The target is holo-ACP synthase from a Chloroflexota bacterium.

Target sequence: MPQPSGWGAGNTRQTKSPVTQHMDRLEVRTGIDLVRLAEFQHSLQDGGEALLRRLFHPSEVQGASVERLAGIFAAKEAAYKALSLPKGDWHVIEIRYTPDGKPSLAFGPEYDASRVVSCDLSISHHGEYVVASVVALLRA

Starting minibinder sequence: MPEVSREIQFAISKAALRRIARRNGLSPGEVRRLWREIARRFTESYPEVGRDPAFQALLARPTR

A model of the two together, with the target as the first chain:
């Protein structure tokens, strides 16, 4: 889908007006999910390796604790809610971690992210639960 | 202290929005508008949150 890019990123005036760089209305989408660790762990035990492959990329599984996997699962559910991701496709999103442990969200090539201006997520472990929130800023 | 996922949900959603705001240079007014939109979507999913005094205080803040 080749497109001529007429939207140069501004070559000299970096002081974009915060309100109207593009004049279009910005929309926000959000999704939140809560995962109970004990129930998640039992589901993994019941589903075994086949479930791991269905829910996660190999990169997400390598070296991950059950708590981390629960956070990744919650983040994918939250992203599904926020972004109307393809139903049943757990691989359209990859959750990556920086060396300092911050999670980030990457989209696979089959998701059209052209309207996504910015997207971020938070994952918090609290007691027996993991909570994830995805917030996305979209161009209308 | 089991305040619950509700307070955590607010806190982590607000943190994500703040990071987006910094990354994109959003004005304080834009941030407040977007936060109110998040809050509205949240109360549509959990109507009891709309009666929470902490949530009502968030909605009463100036829009600037």
């Amino acid at each position: 889908m080749p497109q001529p890019s007429g939207w140069g990123a501004g070559n000299t005036r970096q002081t974009k007006s915060p309100v109207t760089q593009h004049m279009d209305r910005l929309e926000v989408r959000t999704g939140i999910d809560l995962v109970r660790l004990a129930e998640f762990q039992h589901s993994l035990q019941d589903g075994g390796e086949a479930l791991l492959r269905r829910l996660f990329h190999p990169s997400e599984v390598q070296g991950a604790s059950v708590e981390r996997l629960a956070g990744i699962f919650a983040a994918k559910e939250a992203a599904y809610k926020a972004l109307s991701l393809p139903k049943g496709d757990w691989h359209v999103i990859e959750i990556r971690y920086t060396p300092d442990g911050k999670p980030s969200l990457a989209f696979g090539p089959e998701y059209d992210a052209s309207r996504v201006v910015s997207c971020d997520l938070s994952i918090s472990h609290h007691g027996e639960y993991v909570v994830a929130s995805v917030v996305a800023l979209l161009r209308a | 202290m089991p305040e619950v996922s509700r307070e955590i949900q607010f806190a982590i959603s607000k943190a994500a929005l703040r990071r987006i705001a910094r990354r994109n240079g959003l004005s304080p007014g834009e941030v407040r508008r977007l936060w109110r939109e998040i809050a509205r979507r949240f109360t549509e999913s959990y109507p009891e949150v709309g009666r929470d005094p902490a949530f009502q205080a968030l909605l009463a803040r100036p829009t600037r």

All structures and changes in binding described here are computed predictions, and none has been confirmed by measurement.

## Positions 20 and 41

I20L + R41Q is predicted to be favorable for binding. In the binder's first helix, leucine keeps the contacts isoleucine made with target S118, C119, D120, V135 and L137. In the second helix, R41 lay near the target's R29, whereas the neutral glutamine hydrogen-bonds to the backbone of target V28 and T30. Relief of charge repulsion is a plausible benefit, although neither mutation is tested alone. Both are carried forward.

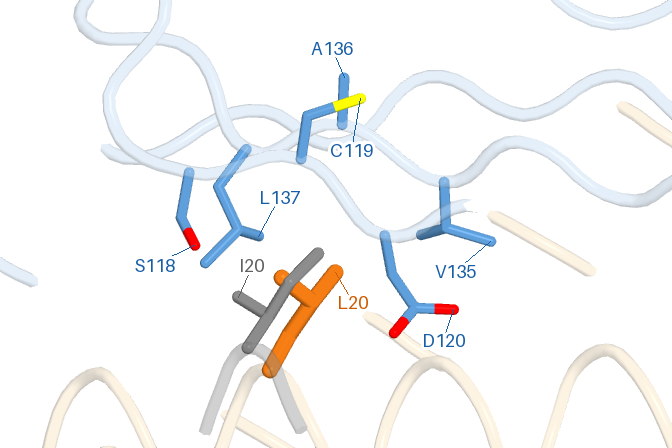
I20L beside target S118, D120, V135 and L137, with the old side chain gray, the new one orange and target residues blue. Each close-up shows one of several predicted models, with close polar atoms joined by dashes; the text follows the consensus of the predictions, so the two can differ.

## Position 19

R19G likely makes the binder much looser than the best design so far. The arginine in the first helix forms a salt bridge with target D120, which glycine only grazes. Binder A16 and L20 also lose their packing against that aspartate. The missing charge pair probably matters, and glycine may additionally destabilize the helix.

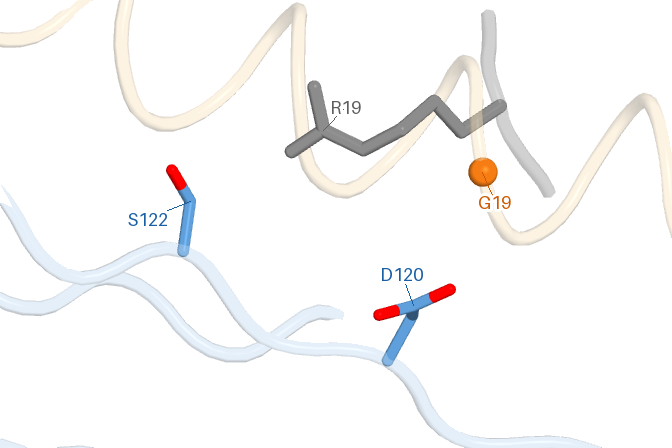
R19G with target D120 and S122.

## Positions 4, 30 and 34

V4S + E30R + L34D greatly weakens predicted binding. Position 4, in the opening loop, has no steady contact either way. In the second helix, R30 replaces packing on target M23 with hydrogen bonds to the backbone of target M23 and L26. D34 still meets target V28, but places a charge against a nonpolar side chain, a possible cause of the loss. Binder R33 also gives up its backbone hydrogen bond with target L26.

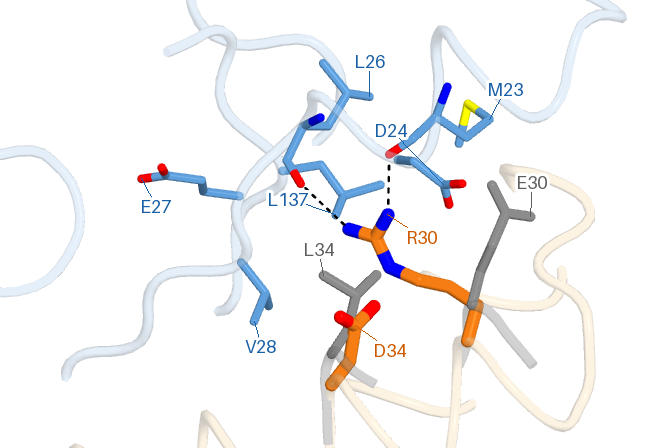
E30R + L34D with target M23, L26 and V28.

## Position 12

The I12F change seems to hurt in the model. Isoleucine in the first helix lightly brushes target S122, S124, V131 and S133. Phenylalanine packs against them, but the binder shifts its pose, suggesting that the ring is too bulky to fit the original arrangement.

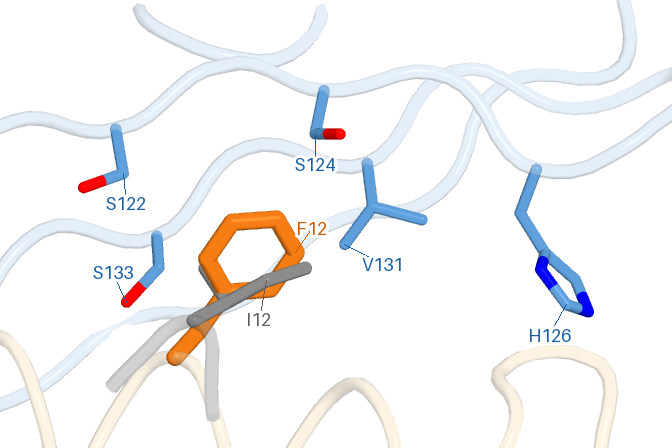
I12F with target S122, S124, V131 and S133.

## Positions 4, 20 and 30

Variant V4L + L20I + E30W shows a large loss in computed affinity. Beforehand, V4 has no lasting contact, L20 rests on the target patch around V135, and E30 touches target M23. The variant cannot be placed reliably on the target, so contacts offer no explanation.

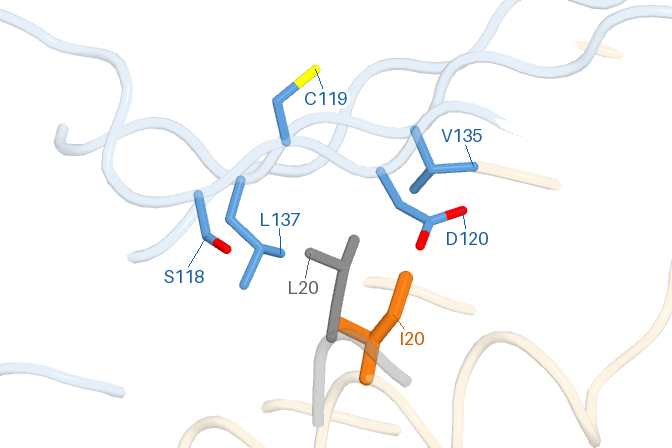
L20I laid onto the earlier design's pose, with target S118, D120, V135 and L137.

## Positions 8 and 24

For I8Y + N24Y, the predicted verdict is strongly unfavorable. In the first helix, I8 packs against target H126, while N24 hydrogen-bonds to target S118 and touches L137. Either aromatic ring might crowd the interface, but the model finds no dependable pose in which to check this.

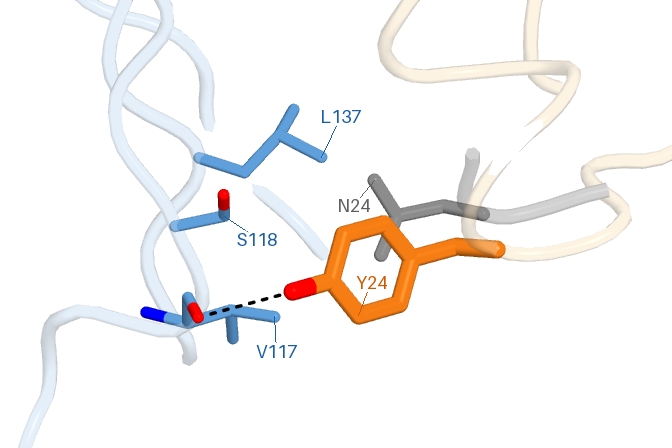
N24Y with target V117, S118 and L137.

## Position 13

S13Q is predicted to be highly favorable for binding. Serine in the first helix scarcely reaches target I32, whereas the longer glutamine packs against target T30. Binder V4 also settles onto target Y129 and V131, though binder E3 now approaches the like-charged target E128. The extra reach probably helps seat the helix on the target's strands. Q13 is carried forward.

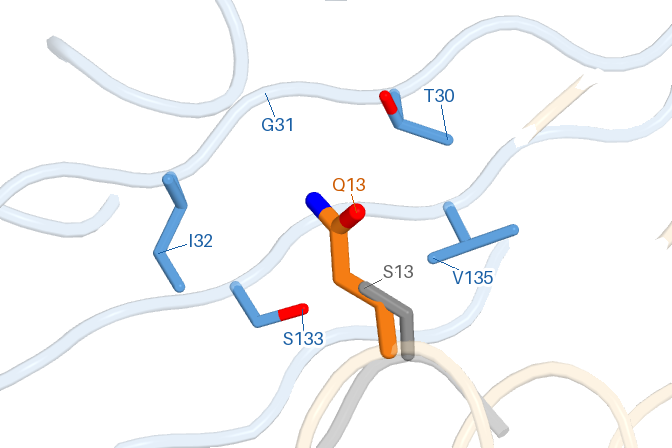
S13Q with target T30, G31 and I32.

## Positions 13, 20 and 38

Q13V + L20M + I38S likely makes a much looser binder than the best design so far. V13 contacts target T30 and I32, and M20 retains most of leucine's partners, trading target C119 for A136. In the second helix, serine largely gives up the packing of I38 on target V28 and T30. That lost nonpolar surface is one candidate cause, and removal of the newly favored glutamine is another.

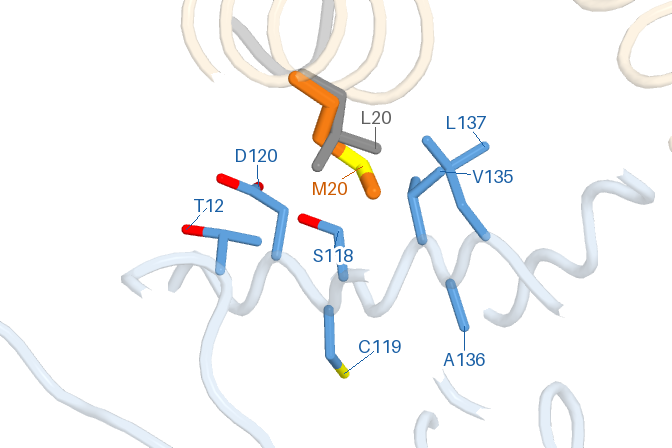
L20M with target S118, D120, V135, A136 and L137.

## Positions 4, 19 and 20

V4A + R19Q + L20I sharply weakens modelled binding. Alanine loses the contacts V4 now makes with target L34, H126, Y129 and V131. Glutamine cannot reproduce the salt bridge to target D120, and I20 no longer touches target S118 or C119. The result agrees with R19G in suggesting a need for arginine, though lost packing may contribute.

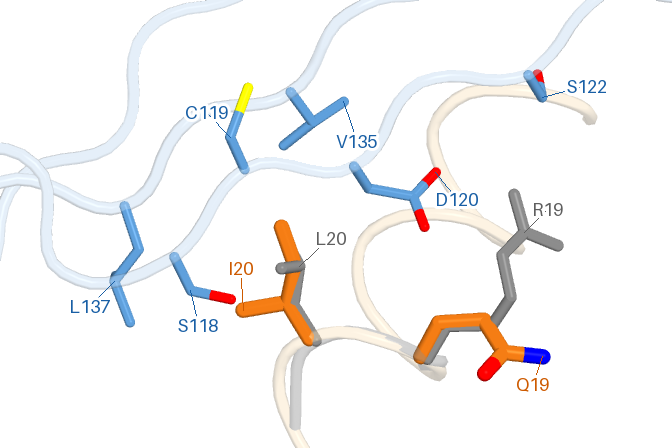
R19Q + L20I with target S118, C119, D120 and V135.

## Positions 8 and 41

The I8A + Q41L change seems to do little to predicted binding. Alanine drops a marginal contact with target H126, and leucine gives up the hydrogen bonds of Q41 to target V28 and T30. Those bonds appear dispensable here, so the earlier R41Q may have mattered more for removing a positive charge. Neither mutation is kept.

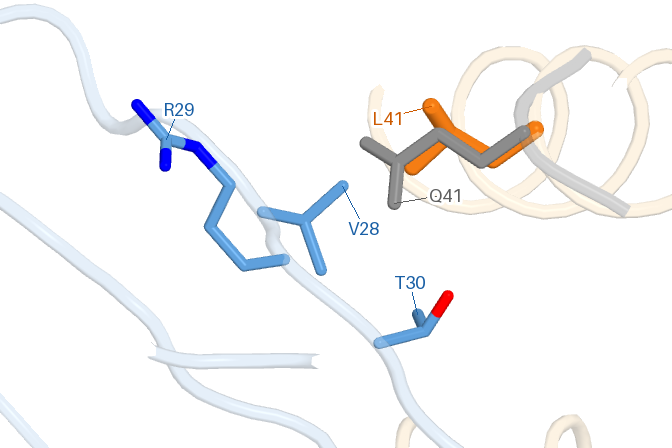
Q41L with target V28, R29 and T30.

## Positions 3 and 23

Variant E3P + R23S shows essentially no change in computed affinity. In the opening loop, proline removes the charge near target E128 and packs on target L34 and Y129. In the first helix, serine loses the arginine's salt bridge to target D120 and hydrogen bonds to S118 and the C119 backbone. It also ends an unfavorable approach to target K102, which may offset those losses. The pair is not retained.

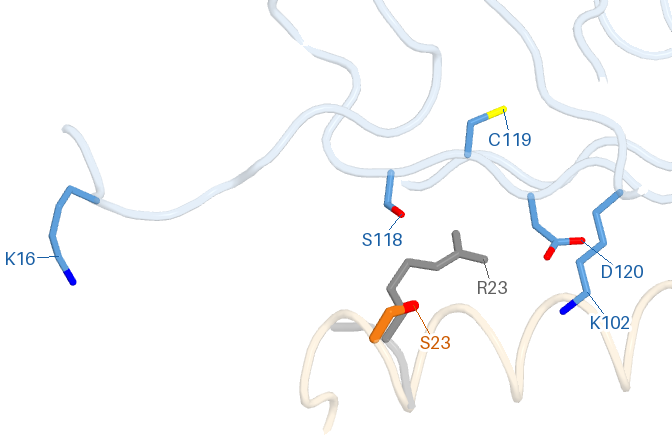
R23S with target K102, S118, C119 and D120.

## Positions 12, 16 and 34

For I12T + A16S + L34S, the predicted verdict is strongly unfavorable. T12 packs on target S133 in place of isoleucine's broad, light contact. S16 keeps alanine's packing on target D120 and V135 and adds a hydrogen bond to D120. S34 still touches target V28, but binder R33 again loses its bond to target L26. All three mutations make contacting side chains more polar, which may cost more than the new bond returns.

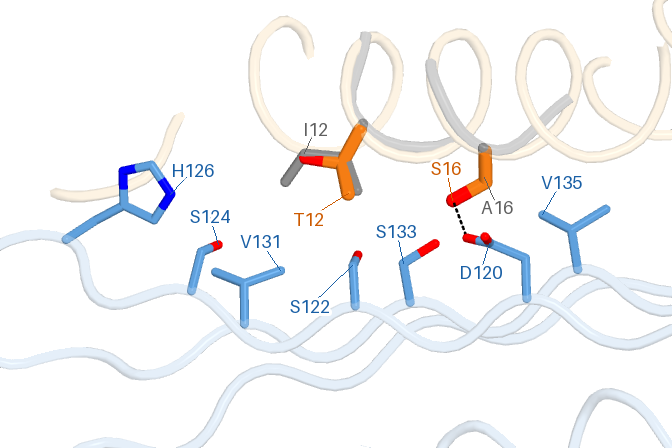
I12T + A16S with target D120, S122, S133 and V135.

## Position 3

E3P alone is predicted to be neutral for binding and is not kept. Proline again preserves contact with target Y129, adds target L34 and removes the charge near target E128. That repulsion seems to cost little, and the result implies that R23S was itself close to neutral.

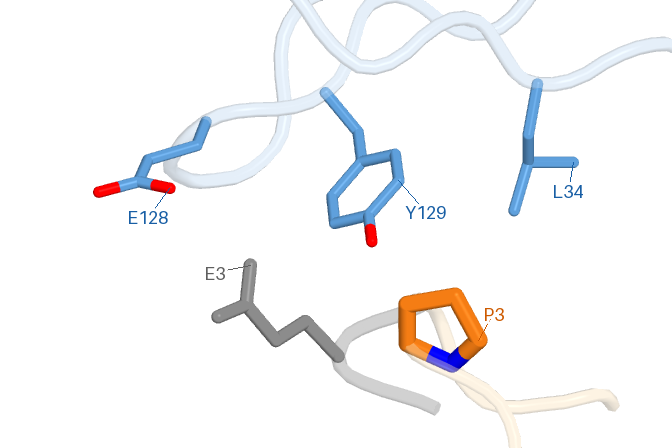
E3P with target L34, E128 and Y129.

## Position 46

Y46F likely makes the binder neither tighter nor looser than the best design so far. The tyrosine, just past the second helix, only skims target I32, and phenylalanine has no steady contact. The hydroxyl appears to contribute little, and tyrosine stays.

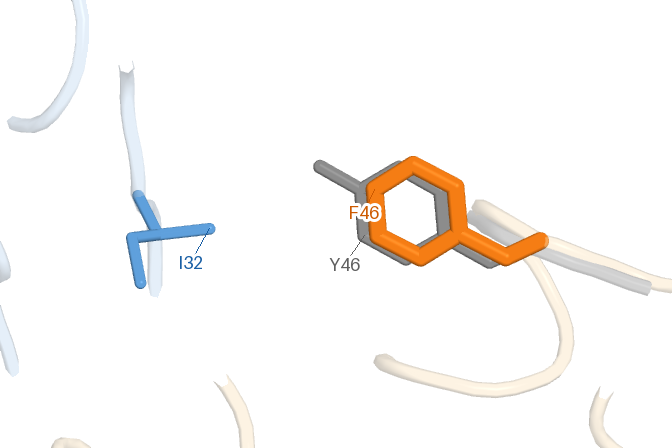
Y46F with target I32.

## Positions 33 and 34

R33N + L34I weakens predicted binding. Asparagine loses the packing of R33 on target R25 and its hydrogen bond to the target L26 backbone, along with the like-charge approach to R25. I34 keeps target V28 and adds L137. Since position 34 remains nonpolar and packed, the lost arginine contacts are the likelier cause, though isoleucine's shape could also matter.

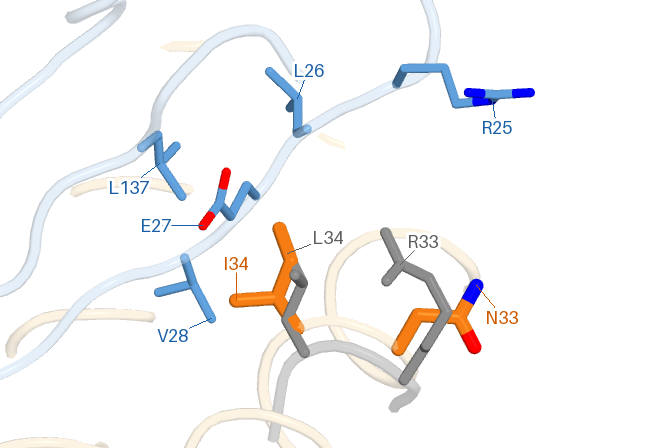
R33N + L34I with target R25, L26, V28 and L137.

## Positions 38, 45 and 50

The I38V + S45R + G50R change seems to help predicted binding. Valine preserves the packing on target V28 and T30. At the end of the second helix, arginine reaches the target T30 backbone with a hydrogen bond, where serine made no steady contact. Position 50, in the third helix, has no lasting contact before or after.

Binder Q13 also trades packing on target T30 for a hydrogen bond to the G31 backbone, while binder L34 and Y46 gain contacts with target E27 and I32, respectively. The gain cannot be assigned to one mutation, and all three are carried forward.

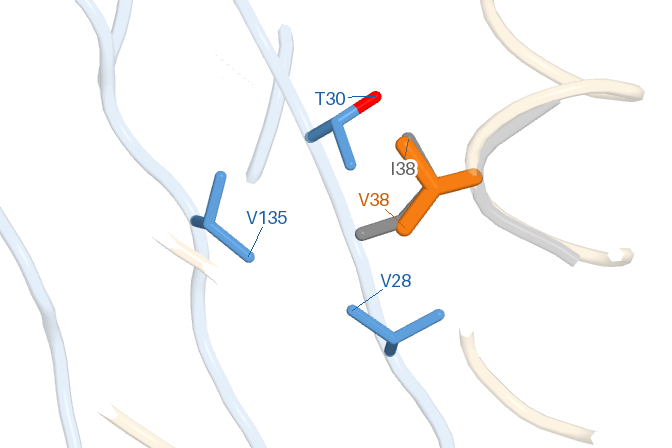
I38V with target V28, T30 and V135.

## Positions 3, 20 and 37

Variant E3P + L20I + E37Q shows no clear change in computed affinity. Position 3 only brushes target Y129 either way, and I20 loses target V135. In the second helix, Q37 keeps the glutamate's packing on target V28, adding a hydrogen bond to its backbone and contact with target E27. These small changes may cancel, and none is kept.

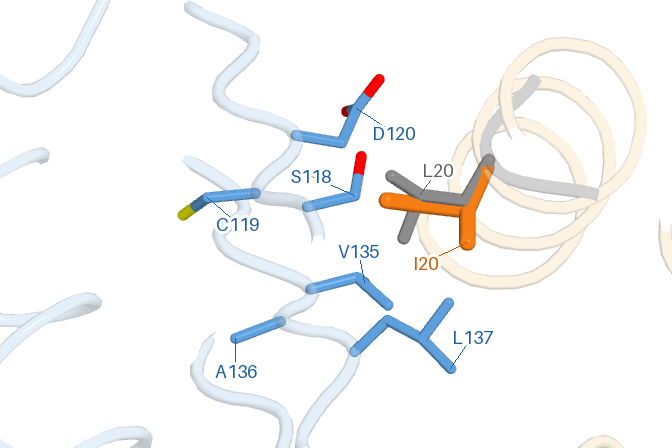
L20I with target S118, D120, V135 and L137.

## Positions 16, 20 and 35

For A16G + L20I + W35A, the predicted verdict is neutral. Glycine loosens the contact with target D120 and V135, while I20 keeps all of leucine's partners and adds target A136. Position 35, in the second helix, has no steady contact as either residue. The trimming appears tolerated but is not adopted.

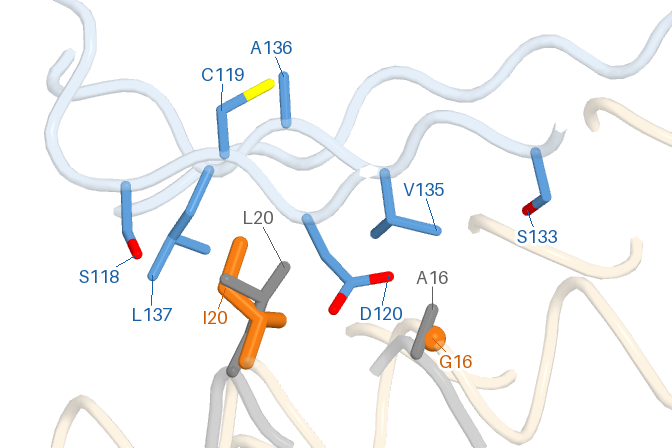
A16G + L20I with target D120, V135, A136 and L137.

## Positions 16, 20 and 63

A16G + L20I + T63D is also predicted to be neutral for binding and is not kept. G16 and I20 behave as in the previous variant, and position 63, in the binder's tail, makes no lasting contact before or after. The repeated tolerance of I20 suggests that other mutations drove the large losses in earlier variants containing it.

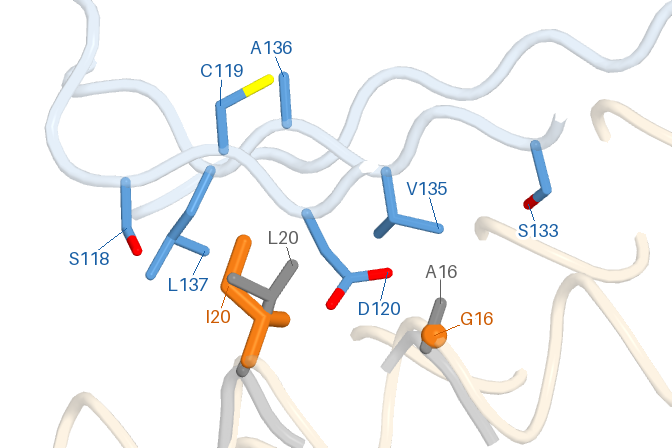
A16G + L20I with target S118, D120, V135 and A136.

## What this target favors

The best design overall carries S13Q + I20L + I38V + R41Q + S45R + G50R. It is predicted to bind far better than the starting design, with a confidently modelled interface.

Final sequence: MPEVSREIQFAIQKAALRRLARRNGLSPGEVRRLWREVARQFTERYPEVRRDPAFQALLARPTR

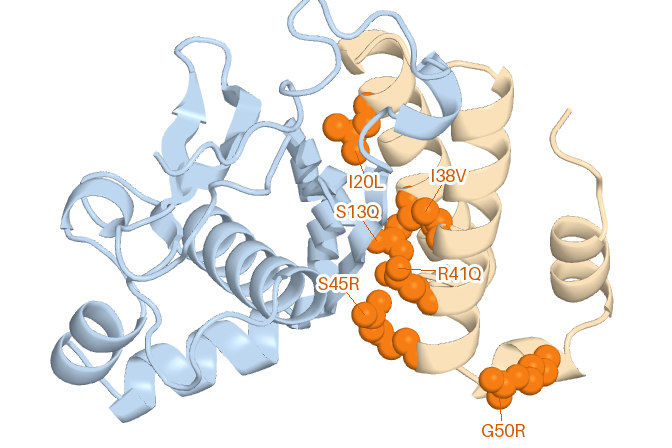
The final complex, with the target pale blue, the binder pale orange and side chains that differ from the start as orange spheres.

In the binder's first helix, the predictions favor glutamine at 13, reaching target G31 and I32, and arginine at 19, paired with target D120. These have the clearest support from single mutations. Leucine or isoleucine suits position 20, over the target patch around V135 and L137, and isoleucine is preferred to phenylalanine at 12. Binder V4 and N24 make contacts at either end of this helix, but their importance is not isolated.

In the second helix, the evidence comes from combined mutations. It favors leucine at 34 and valine or isoleucine at 38 against target V28, an uncharged residue at 41 near target R29, and arginines at 33 and 45 that reach the target backbone. Binder positions 3, 23, 35, 46 and 63 appear tolerant of the substitutions tried.

The predictions argue against removing R19, adding bulk at 12, placing tyrosines at both 8 and 24, or putting small polar or charged residues at 34 and 38.